# Mutating a nanobody against a cyanovirin-N domain protein

The target is a cyanovirin-N domain-containing protein from Scleroderma citrinum Foug A, possibly a single domain of it.

Target sequence: MHLFSTSVSLILAALSTLAANLAFTGGCQYTSLSGSVLYATCQRTDGSNVSTSIDLNQCVANTNGNLFCSQNGNYSATCSGCGLSANAGYLVCTCNDYNQAGQSASIELDQCLTNSDGNLTC

Starting nanobody sequence: EVQLVESGGGLVQPGGSLRLSCAASGYTSSILFMGWYRQAPGKGREFVAAIPRDLPPDYADSVKGRFTISRDNSKNTVYLQMNSLRAEDTAVYYCAALVVGASSSYYWGQGTQVTVSS

Computed backbone of the complex, before any changes:
């Protein structure tokens, strides 16, 4: 493991540095969800980090118990029990289907959000 | 708020067709989807079809292939084309709209009767 891990770690570190630069071009670290407002630390183009937030009701909708990216989708009107997944990469809710029965739903936040020089947008 | 006005119900023989219309008015820019539900006497309201703002139409299994929902791009009007009608399609059909920021998440029309009988 050490030799393979060392070689993989060097390649992963180089790929992680390149992937971190690419992910950090779009990349934020999502930190918490308060109501529908997502808080994050995002990297600006100059490399500095800033605290930012966005109301996910501007970005996410529920239809038939499925979350998806949609401008002003107001998902929280028909979803409840919402939070971030353990790795903070997903919004996880119980959302009403067409028969108004609750369904487990999640969406990867990176599908909907863009880092614009430290500001979250959708 | 949103108002929904249905039309097009009636009496039809089995195998026949009807076209329902639902015109939405008011704050229609806040509608996420429009759709149709139905309720037969003594039964619960069941989903029939929906046309979301940002997704393809969706249908209950019982009507797939026979019913088609569509939307007029210039109007907030949806249509339900019902073909190959059967006695079990007899119900009051309700238009519904899911509205962002309303005190109620769903708005309903008054209902229009569809009766399929010989």
């Amino acid at each position: 493991m050490h030799l393979f891990s060392t070689s993989v770690s060097l390649i992963l570190a180089a790929l992680s540095t390149l992937a971190a630069n690419l992910a950090f071009t779009g990349g934020c670290q999502y930190t918490s969800l308060s109501g529908s407002v997502l808080y994050a630390t995002c990297q600006r183009t100059d490399g500095s980090n800033v605290s930012t937030s966005i109301d996910l009701n501007q970005c996410v909708a529920n239809t038939n118990g499925n979350l998806f990216c949609s401008q002003n989708g107001n998902y929280s009107a028909t979803c409840s029990g919402c939070g971030l997944s353990a790795n903070a990469g997903y919004l996880v809710c119980t959302c009403n289907d067409y028969n108004q029965a609750g369904q487990s739903a999640s969406i990867e936040l990176d599908q909907c959000l863009t880092n614009s020089d430290g500001n979250l947008t959708c | 708020e949103v108002q929904l006005v249905e039309s097009g119900g009636g009496l039809v023989q089995p195998g026949g067709s009807l076209r329902l219309s639902c015109a939405a008015s008011g704050y229609t820019s806040s509608i996420l989807f429009m759709g149709w539900y139905r309720q037969a006497p003594g039964k619960g309201r069941e989903f029939v079809a929906a046309i979301p703002r940002d997704l393809p139409p969706d249908y209950a299994d019982s009507v797939k292939g026979r019913f088609t929902i569509s939307r007029d791009n210039s109007k907030n009007t949806v249509y339900l084309q019902m073909n190959s009608l059967r006695a079990e399609d007899t119900a009051v059909y309700y238009c519904a709209a899911l509205v962002v920021g309303a005190s109620s998440s769903y708005y309903w029309g008054q209902g229009t009767q569809v009766t399929v009988s010989s």

The site spans target strand residues Asn62, Thr63, Phe68, Asp97 and Gln100, helical Ala77 and Thr78, and loop residues Asn64, Ser70 to Asn74, Tyr98 and Asn99. Initially, the binder's Phe33, Tyr37, Phe47, Ala50 and Asp58 surround target Tyr98. Of the binder's antigen-binding loops, CDR1 also meets target Gly73, CDR2 reaches Thr63, Phe68, Ser70 and Gln71, and CDR3 lies against Asn74, Thr78 and Gln100.

All structures and binding effects here are inferred by computation, not measured. Each step mutates the working design, the best binder so far, and is compared with it. Numbering is sequential along each chain and follows no antibody scheme.

## Step 1: p.Leu55Ile

Q: What does p.Leu55Ile, which moves a side-chain branch in CDR2, do?

A: It is predicted to be neutral. Isoleucine rests against target Thr63 and Phe68 just as leucine does, suggesting that this patch accepts either hydrophobic shape. The working design keeps Leu55.

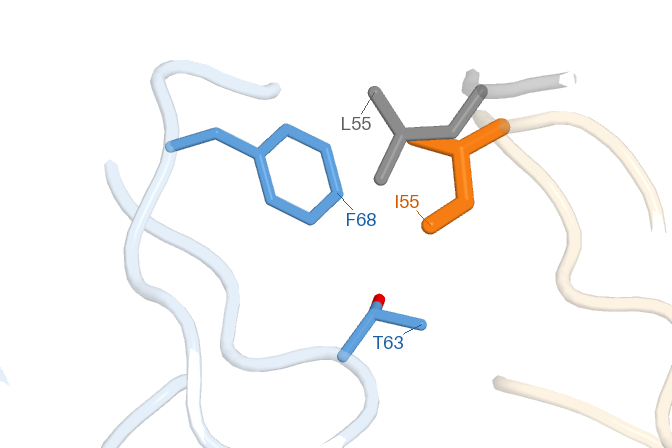
p.Leu55Ile beside target Thr63 and Phe68, with the old side chain gray, the new one orange and target residues blue, as in all close-ups. These views use one predicted model apiece and draw its polar contacts as dashes; the text goes by what most predictions agree on, which may be fewer bonds.

## Step 2: p.Phe33Val

Q: How does p.Phe33Val, replacing a CDR1 ring with a small branched group, fare?

A: It underperforms in silico. Phe33 lies against target Tyr98, whereas the valine variant cannot be placed reliably. Valine may be too short to replace the aromatic contact, and Phe33 stays.

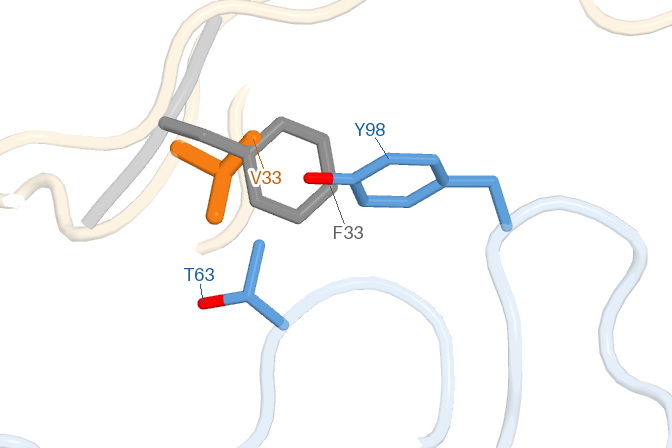
p.Phe33Val with target Thr63 and Tyr98.

## Step 3: p.Tyr106Phe

Q: What follows when p.Tyr106Phe removes a hydroxyl from CDR3?

A: Predicted binding is about the same. Tyrosine sits against target Gln100 and phenylalanine only grazes it, so neither the hydroxyl nor the closer fit seems essential. Tyr106 is retained.

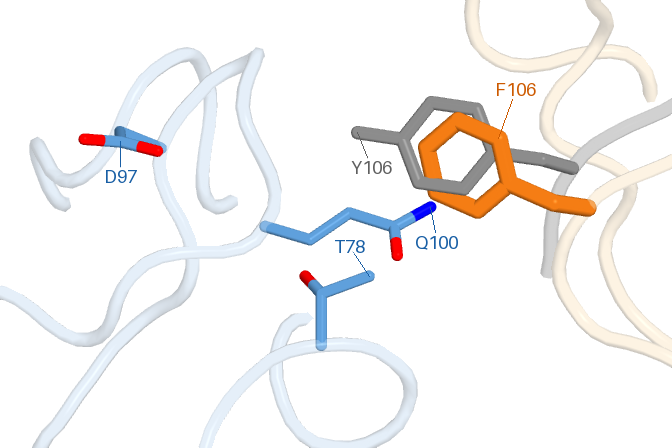
p.Tyr106Phe with target Thr78, Asp97 and Gln100.

## Step 4: p.Ser105Asp

Q: What is the effect of adding negative charge to CDR3 with p.Ser105Asp?

A: The mutation is neutral in silico. Neither residue makes lasting contact with the target. The neighbouring binder Tyr106 loses its contact with target Gln100 at no evident cost. Ser105 remains.

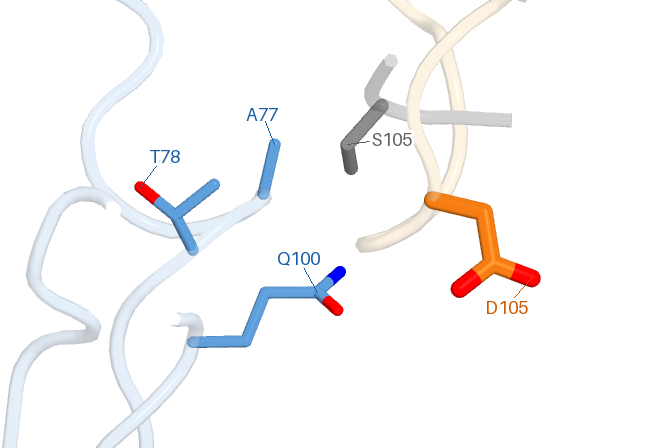
p.Ser105Asp with target Ala77, Thr78 and Gln100.

## Step 5: p.Gly101Thr

Q: What happens when p.Gly101Thr gives a CDR3 glycine a side chain?

A: The variant is predicted to bind better. Glycine only brushes target Asn74, while threonine hydrogen-bonds to it through its own backbone, although binder Leu98 loses contact with target Thr78. Threonine is less flexible than glycine and may hold the loop in a shape suited to that bond. Thr101 joins the working design.

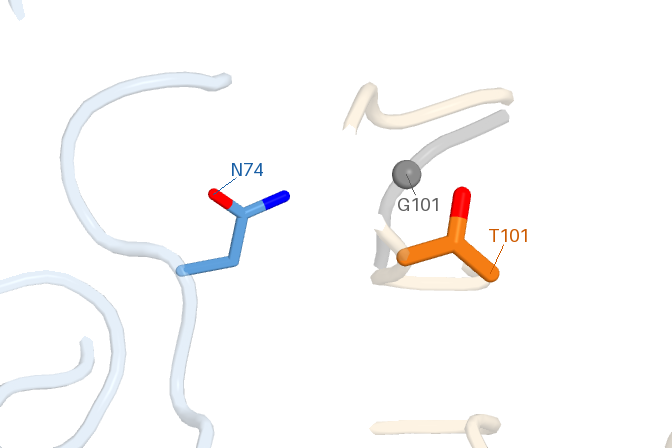
p.Gly101Thr with target Asn74.

## Step 6: p.Asp54Arg

Q: How does the design respond to p.Asp54Arg, a charge reversal in CDR2?

A: It is predicted to bind far worse. In the working design, Asp54 hydrogen-bonds to target Ser70 and leans on Phe68. Arginine yields no dependable model of the complex. A long, positive donor is probably a poor substitute for a short hydrogen-bond acceptor, and Asp54 stays.

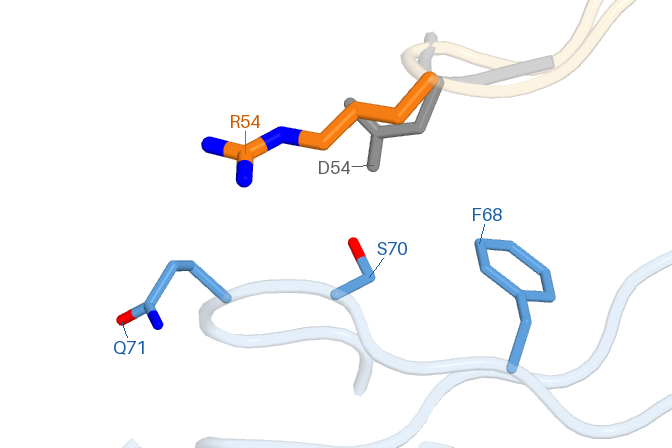
p.Asp54Arg with target Phe68, Ser70 and Gln71.

## Step 7: p.Asp54His

Q: What about p.Asp54His, a polar ring at the same position?

A: This is predicted to be deleterious. Histidine merely skims target Ser70 and Gln71, without aspartate's hydrogen bond or Phe68 contact. Binder Arg53 and Asp58 also lose their bonds to target Ser70 and Tyr98, respectively, and binder Val100 parts from target Asn74. Asp54 is kept, and its compact carboxylate may help seat the wider interface.

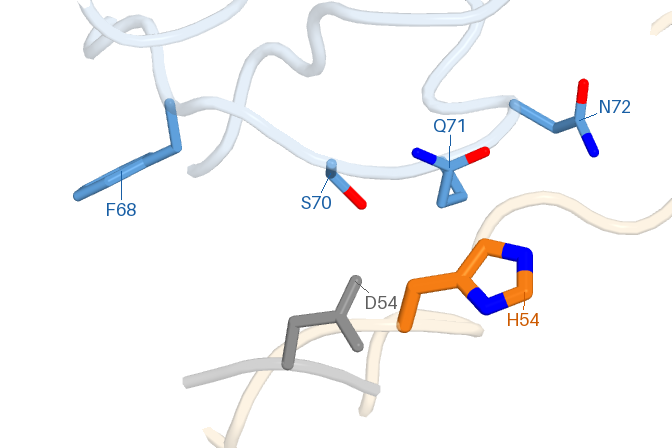
p.Asp54His with target Phe68, Ser70, Gln71 and Asn72.

## Step 8: p.Asp58Leu

Q: What comes of p.Asp58Leu, which trades a CDR2 acid for a similarly shaped hydrocarbon?

A: It underperforms by a wide margin in silico. Asp58 both touches and hydrogen-bonds to target Tyr98, while the leucine variant's placement is uncertain. Leucine's side chain cannot form that bond, a plausible reason for the loss. Asp58 remains.

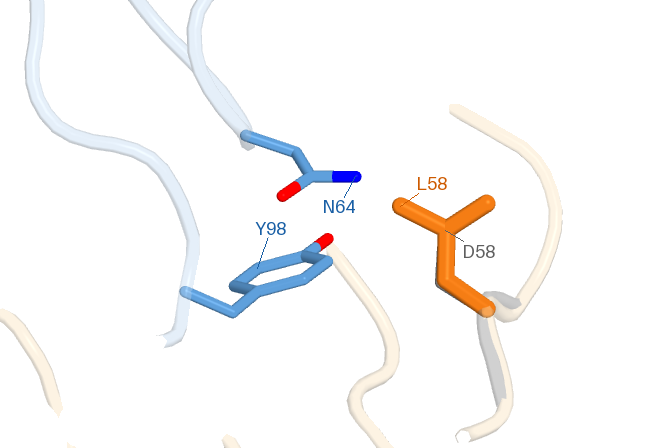
p.Asp58Leu, laid onto the earlier design's pose, with target Asn64 and Tyr98.

## Step 9: p.Asp58Glu

Q: And if p.Asp58Glu lengthens that acid by one carbon?

A: Binding is predicted to be worse. Glutamate preserves the contact and hydrogen bond with target Tyr98 and adds a bond to target Asn64, so the contacts do not explain the result. The longer chain may be costlier to hold in place. The working design keeps Asp58.

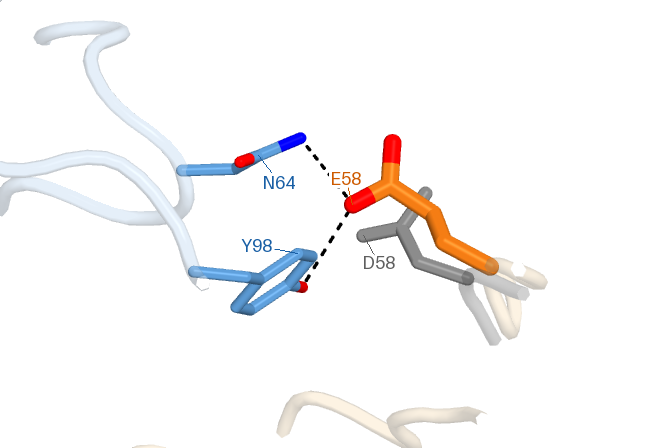
p.Asp58Glu with target Asn64 and Tyr98.

## Step 10: p.Ser104Val

Q: How does p.Ser104Val, a polar-to-hydrophobic swap in CDR3, turn out?

A: The variant underperforms in silico. Ser104 sits against target Ala77 in the working design, but no trustworthy arrangement emerges with valine. Its branch may crowd the target helix or alter the binder loop. Ser104 stays.

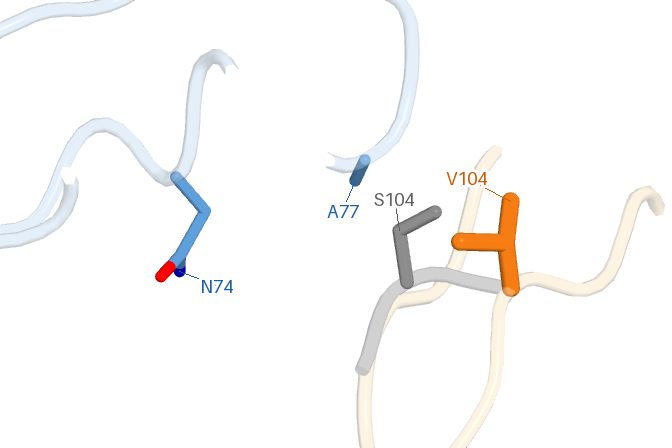
p.Ser104Val with target Asn74 and Ala77.

## Step 11: p.Arg53Gln

Q: What does p.Arg53Gln do by making a CDR2 residue shorter and uncharged?

A: It is predicted to be deleterious. Arginine hydrogen-bonds to target Ser70 and the Gln71 backbone, whereas glutamine finds no consistent partner, and binder Asp54 loses its Ser70 bond too. New contacts from binder Leu32 to target Asn74 and from binder Leu98 to target Thr78 apparently do not compensate. Arginine's reach probably matters, and it is retained.

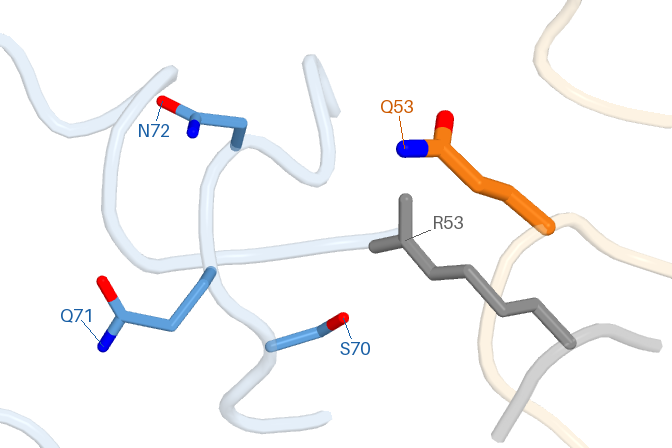
p.Arg53Gln with target Ser70, Gln71 and Asn72.

## Step 12: p.Leu32Ser

Q: What results when p.Leu32Ser puts a small polar residue in CDR1?

A: The variant strongly outperforms the working design in silico. Leucine grazes target Ala61, Asn62 and Thr63, and serine grazes only Asn62 and Thr63, so contacts alone do not account for the gain. Removing a bulky hydrophobic group from a mostly polar patch may help. Ser32 is carried forward alongside Thr101.

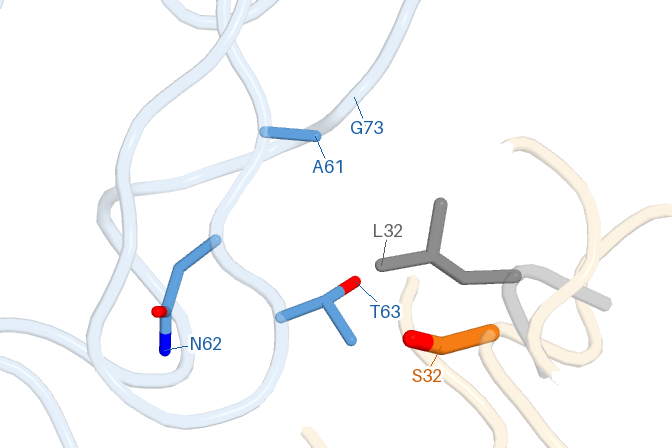
p.Leu32Ser with target Ala61, Asn62, Thr63 and Gly73.

## Step 13: p.Ser32Asn

Q: How does an amide at that position, p.Ser32Asn, compare?

A: It is predicted to be beneficial. Where serine makes only glancing contact, asparagine hydrogen-bonds to target Thr63 and the backbone of target Asn62. It seems to keep the polarity this strand suits while adding the reach to engage it. Asn32 enters the working design.

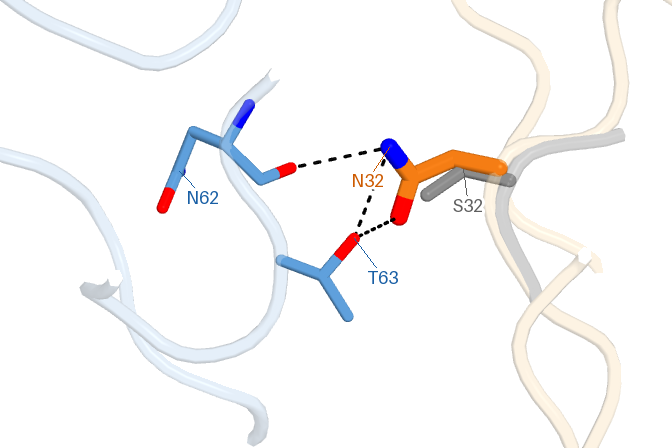
p.Ser32Asn with target Asn62 and Thr63.

## Step 14: p.Ala50Asn

Q: What does an amide do in CDR2, through p.Ala50Asn?

A: Here it is predicted to be highly deleterious. Alanine's methyl group nestles against target Tyr98, and the asparagine variant has no well-defined placement. A larger, polar group may not fit among the residues around that ring. Ala50 stays.

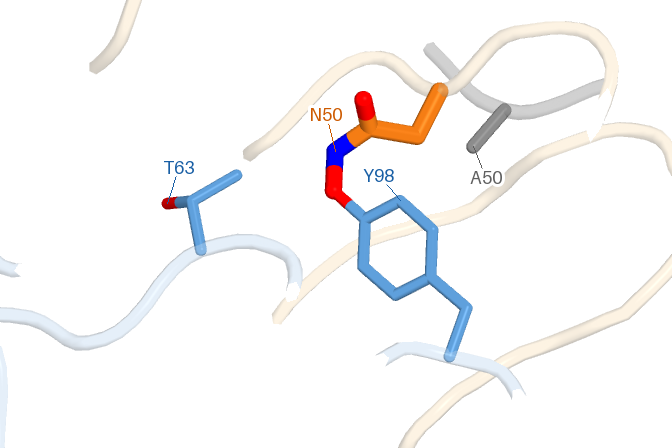
p.Ala50Asn with target Thr63 and Tyr98.

## Step 15: p.Leu55Pro

Q: What follows from constraining the CDR2 backbone with p.Leu55Pro?

A: The variant is predicted to bind much worse. Proline gives up leucine's contacts with target Thr63 and Phe68. Binder Asn32 loses its bond to target Thr63, and binder Asp54 its hold on target Phe68 and Ser70, though binder Asp58 gains a bond to target Asn64. Since isoleucine is tolerated, proline's short reach or backbone restriction is the likely cause. Leu55 remains.

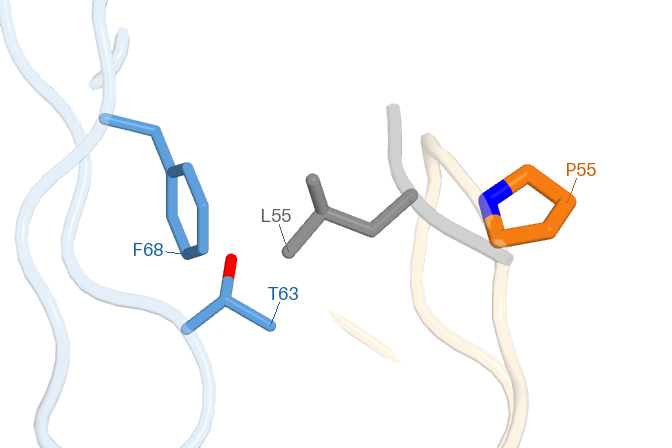
p.Leu55Pro with target Thr63 and Phe68.

## Step 16: p.Tyr106Ile

Q: How does p.Tyr106Ile, an aromatic-to-aliphatic change in CDR3, perform?

A: It underperforms in silico. Tyrosine's contact with target Gln100 fades to a light touch. That also happens with the neutral phenylalanine, so this contact cannot explain the difference. A flat ring may suit the position better than a branched chain, and Tyr106 is kept.

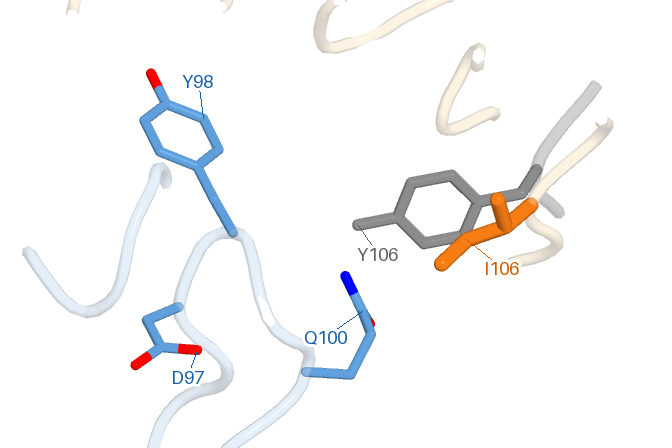
p.Tyr106Ile with target Asp97, Tyr98 and Gln100.

## Step 17: p.Phe33Met

Q: What happens when p.Phe33Met places a flexible hydrophobic chain in CDR1?

A: Predicted binding is far worse. Methionine still meets target Tyr98, but binder Asn32 loses its bonds to target Asn62 and Thr63, and binder Arg53 its bond to target Ser70. Binder Asp58 gains one to target Asn64. Taken with the valine result, this suggests that the rigid ring positions the surrounding interface. Phe33 stays.

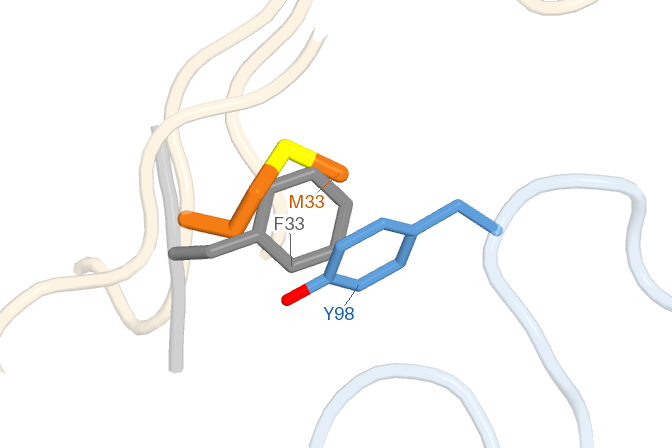
p.Phe33Met with target Tyr98.

## Step 18: p.Ala50Val

Q: What is the effect of adding nonpolar bulk to CDR2 with p.Ala50Val?

A: The variant greatly underperforms in silico. Alanine fits against target Tyr98, whereas valine leaves the binding arrangement unresolved. With both asparagine and valine disfavored, size looks a likelier constraint than polarity. Ala50 is retained.

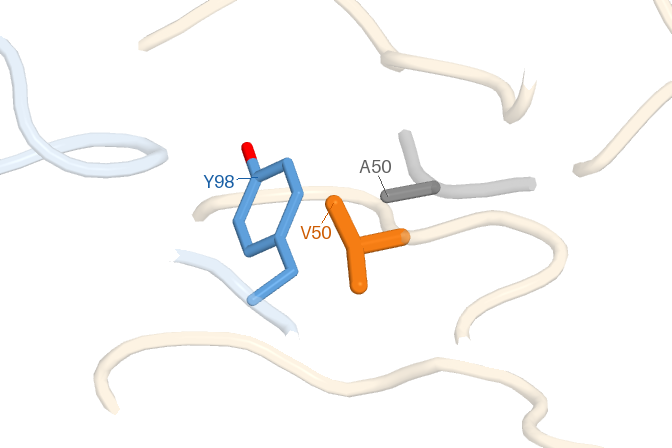
p.Ala50Val with target Tyr98.

## The resulting design: p.Leu32Asn + p.Gly101Thr

The best design overall carries p.Leu32Asn + p.Gly101Thr, with position 32 reached by way of serine. It is predicted to bind far better than the starting nanobody, and its interface is modelled with confidence. The backbone bond from binder Thr101 to target Asn74 does not appear in this final model, so the explanation for that mutation's benefit remains tentative.

Final sequence: EVQLVESGGGLVQPGGSLRLSCAASGYTSSINFMGWYRQAPGKGREFVAAIPRDLPPDYADSVKGRFTISRDNSKNTVYLQMNSLRAEDTAVYYCAALVVTASSSYYWGQGTQVTVSS

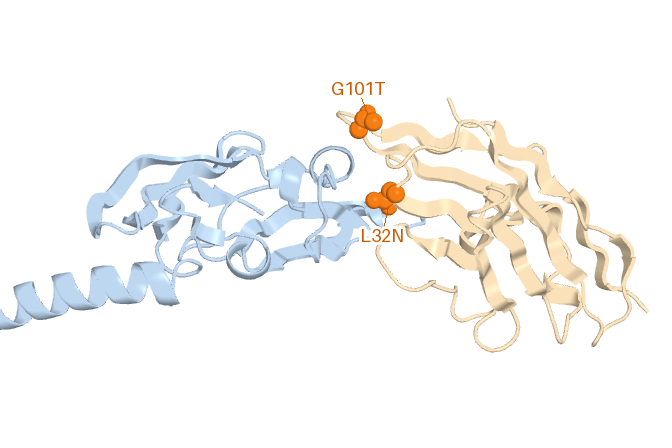
The whole final complex, with the target pale blue, the binder pale orange and the side chains changed by p.Leu32Asn + p.Gly101Thr as orange spheres.

## What this target wants from a binder

The predictions favor a close enclosure of target Tyr98, built from an aromatic ring at binder position 33, a very small side chain at 50 and a short, hydrogen-bonding acid at 58. Binder framework residues Tyr37 and Phe47 complete it, though neither is varied here.

Around target Asn62, Thr63, Phe68 and Ser70, they favor a polar residue at binder position 32, with asparagine the best of those tried, then arginine at 53, aspartate at 54 and leucine or isoleucine at 55. In CDR3, they prefer threonine to glycine at 101, serine to valine at 104 and an aromatic residue at 106, while 105 accepts serine or aspartate.

The changes to avoid, by these predictions, are extra bulk at binder position 50, loss of the ring at 33, proline at 55 and the tested replacements of Arg53, Asp54 and Asp58, even one as conservative as glutamate at 58.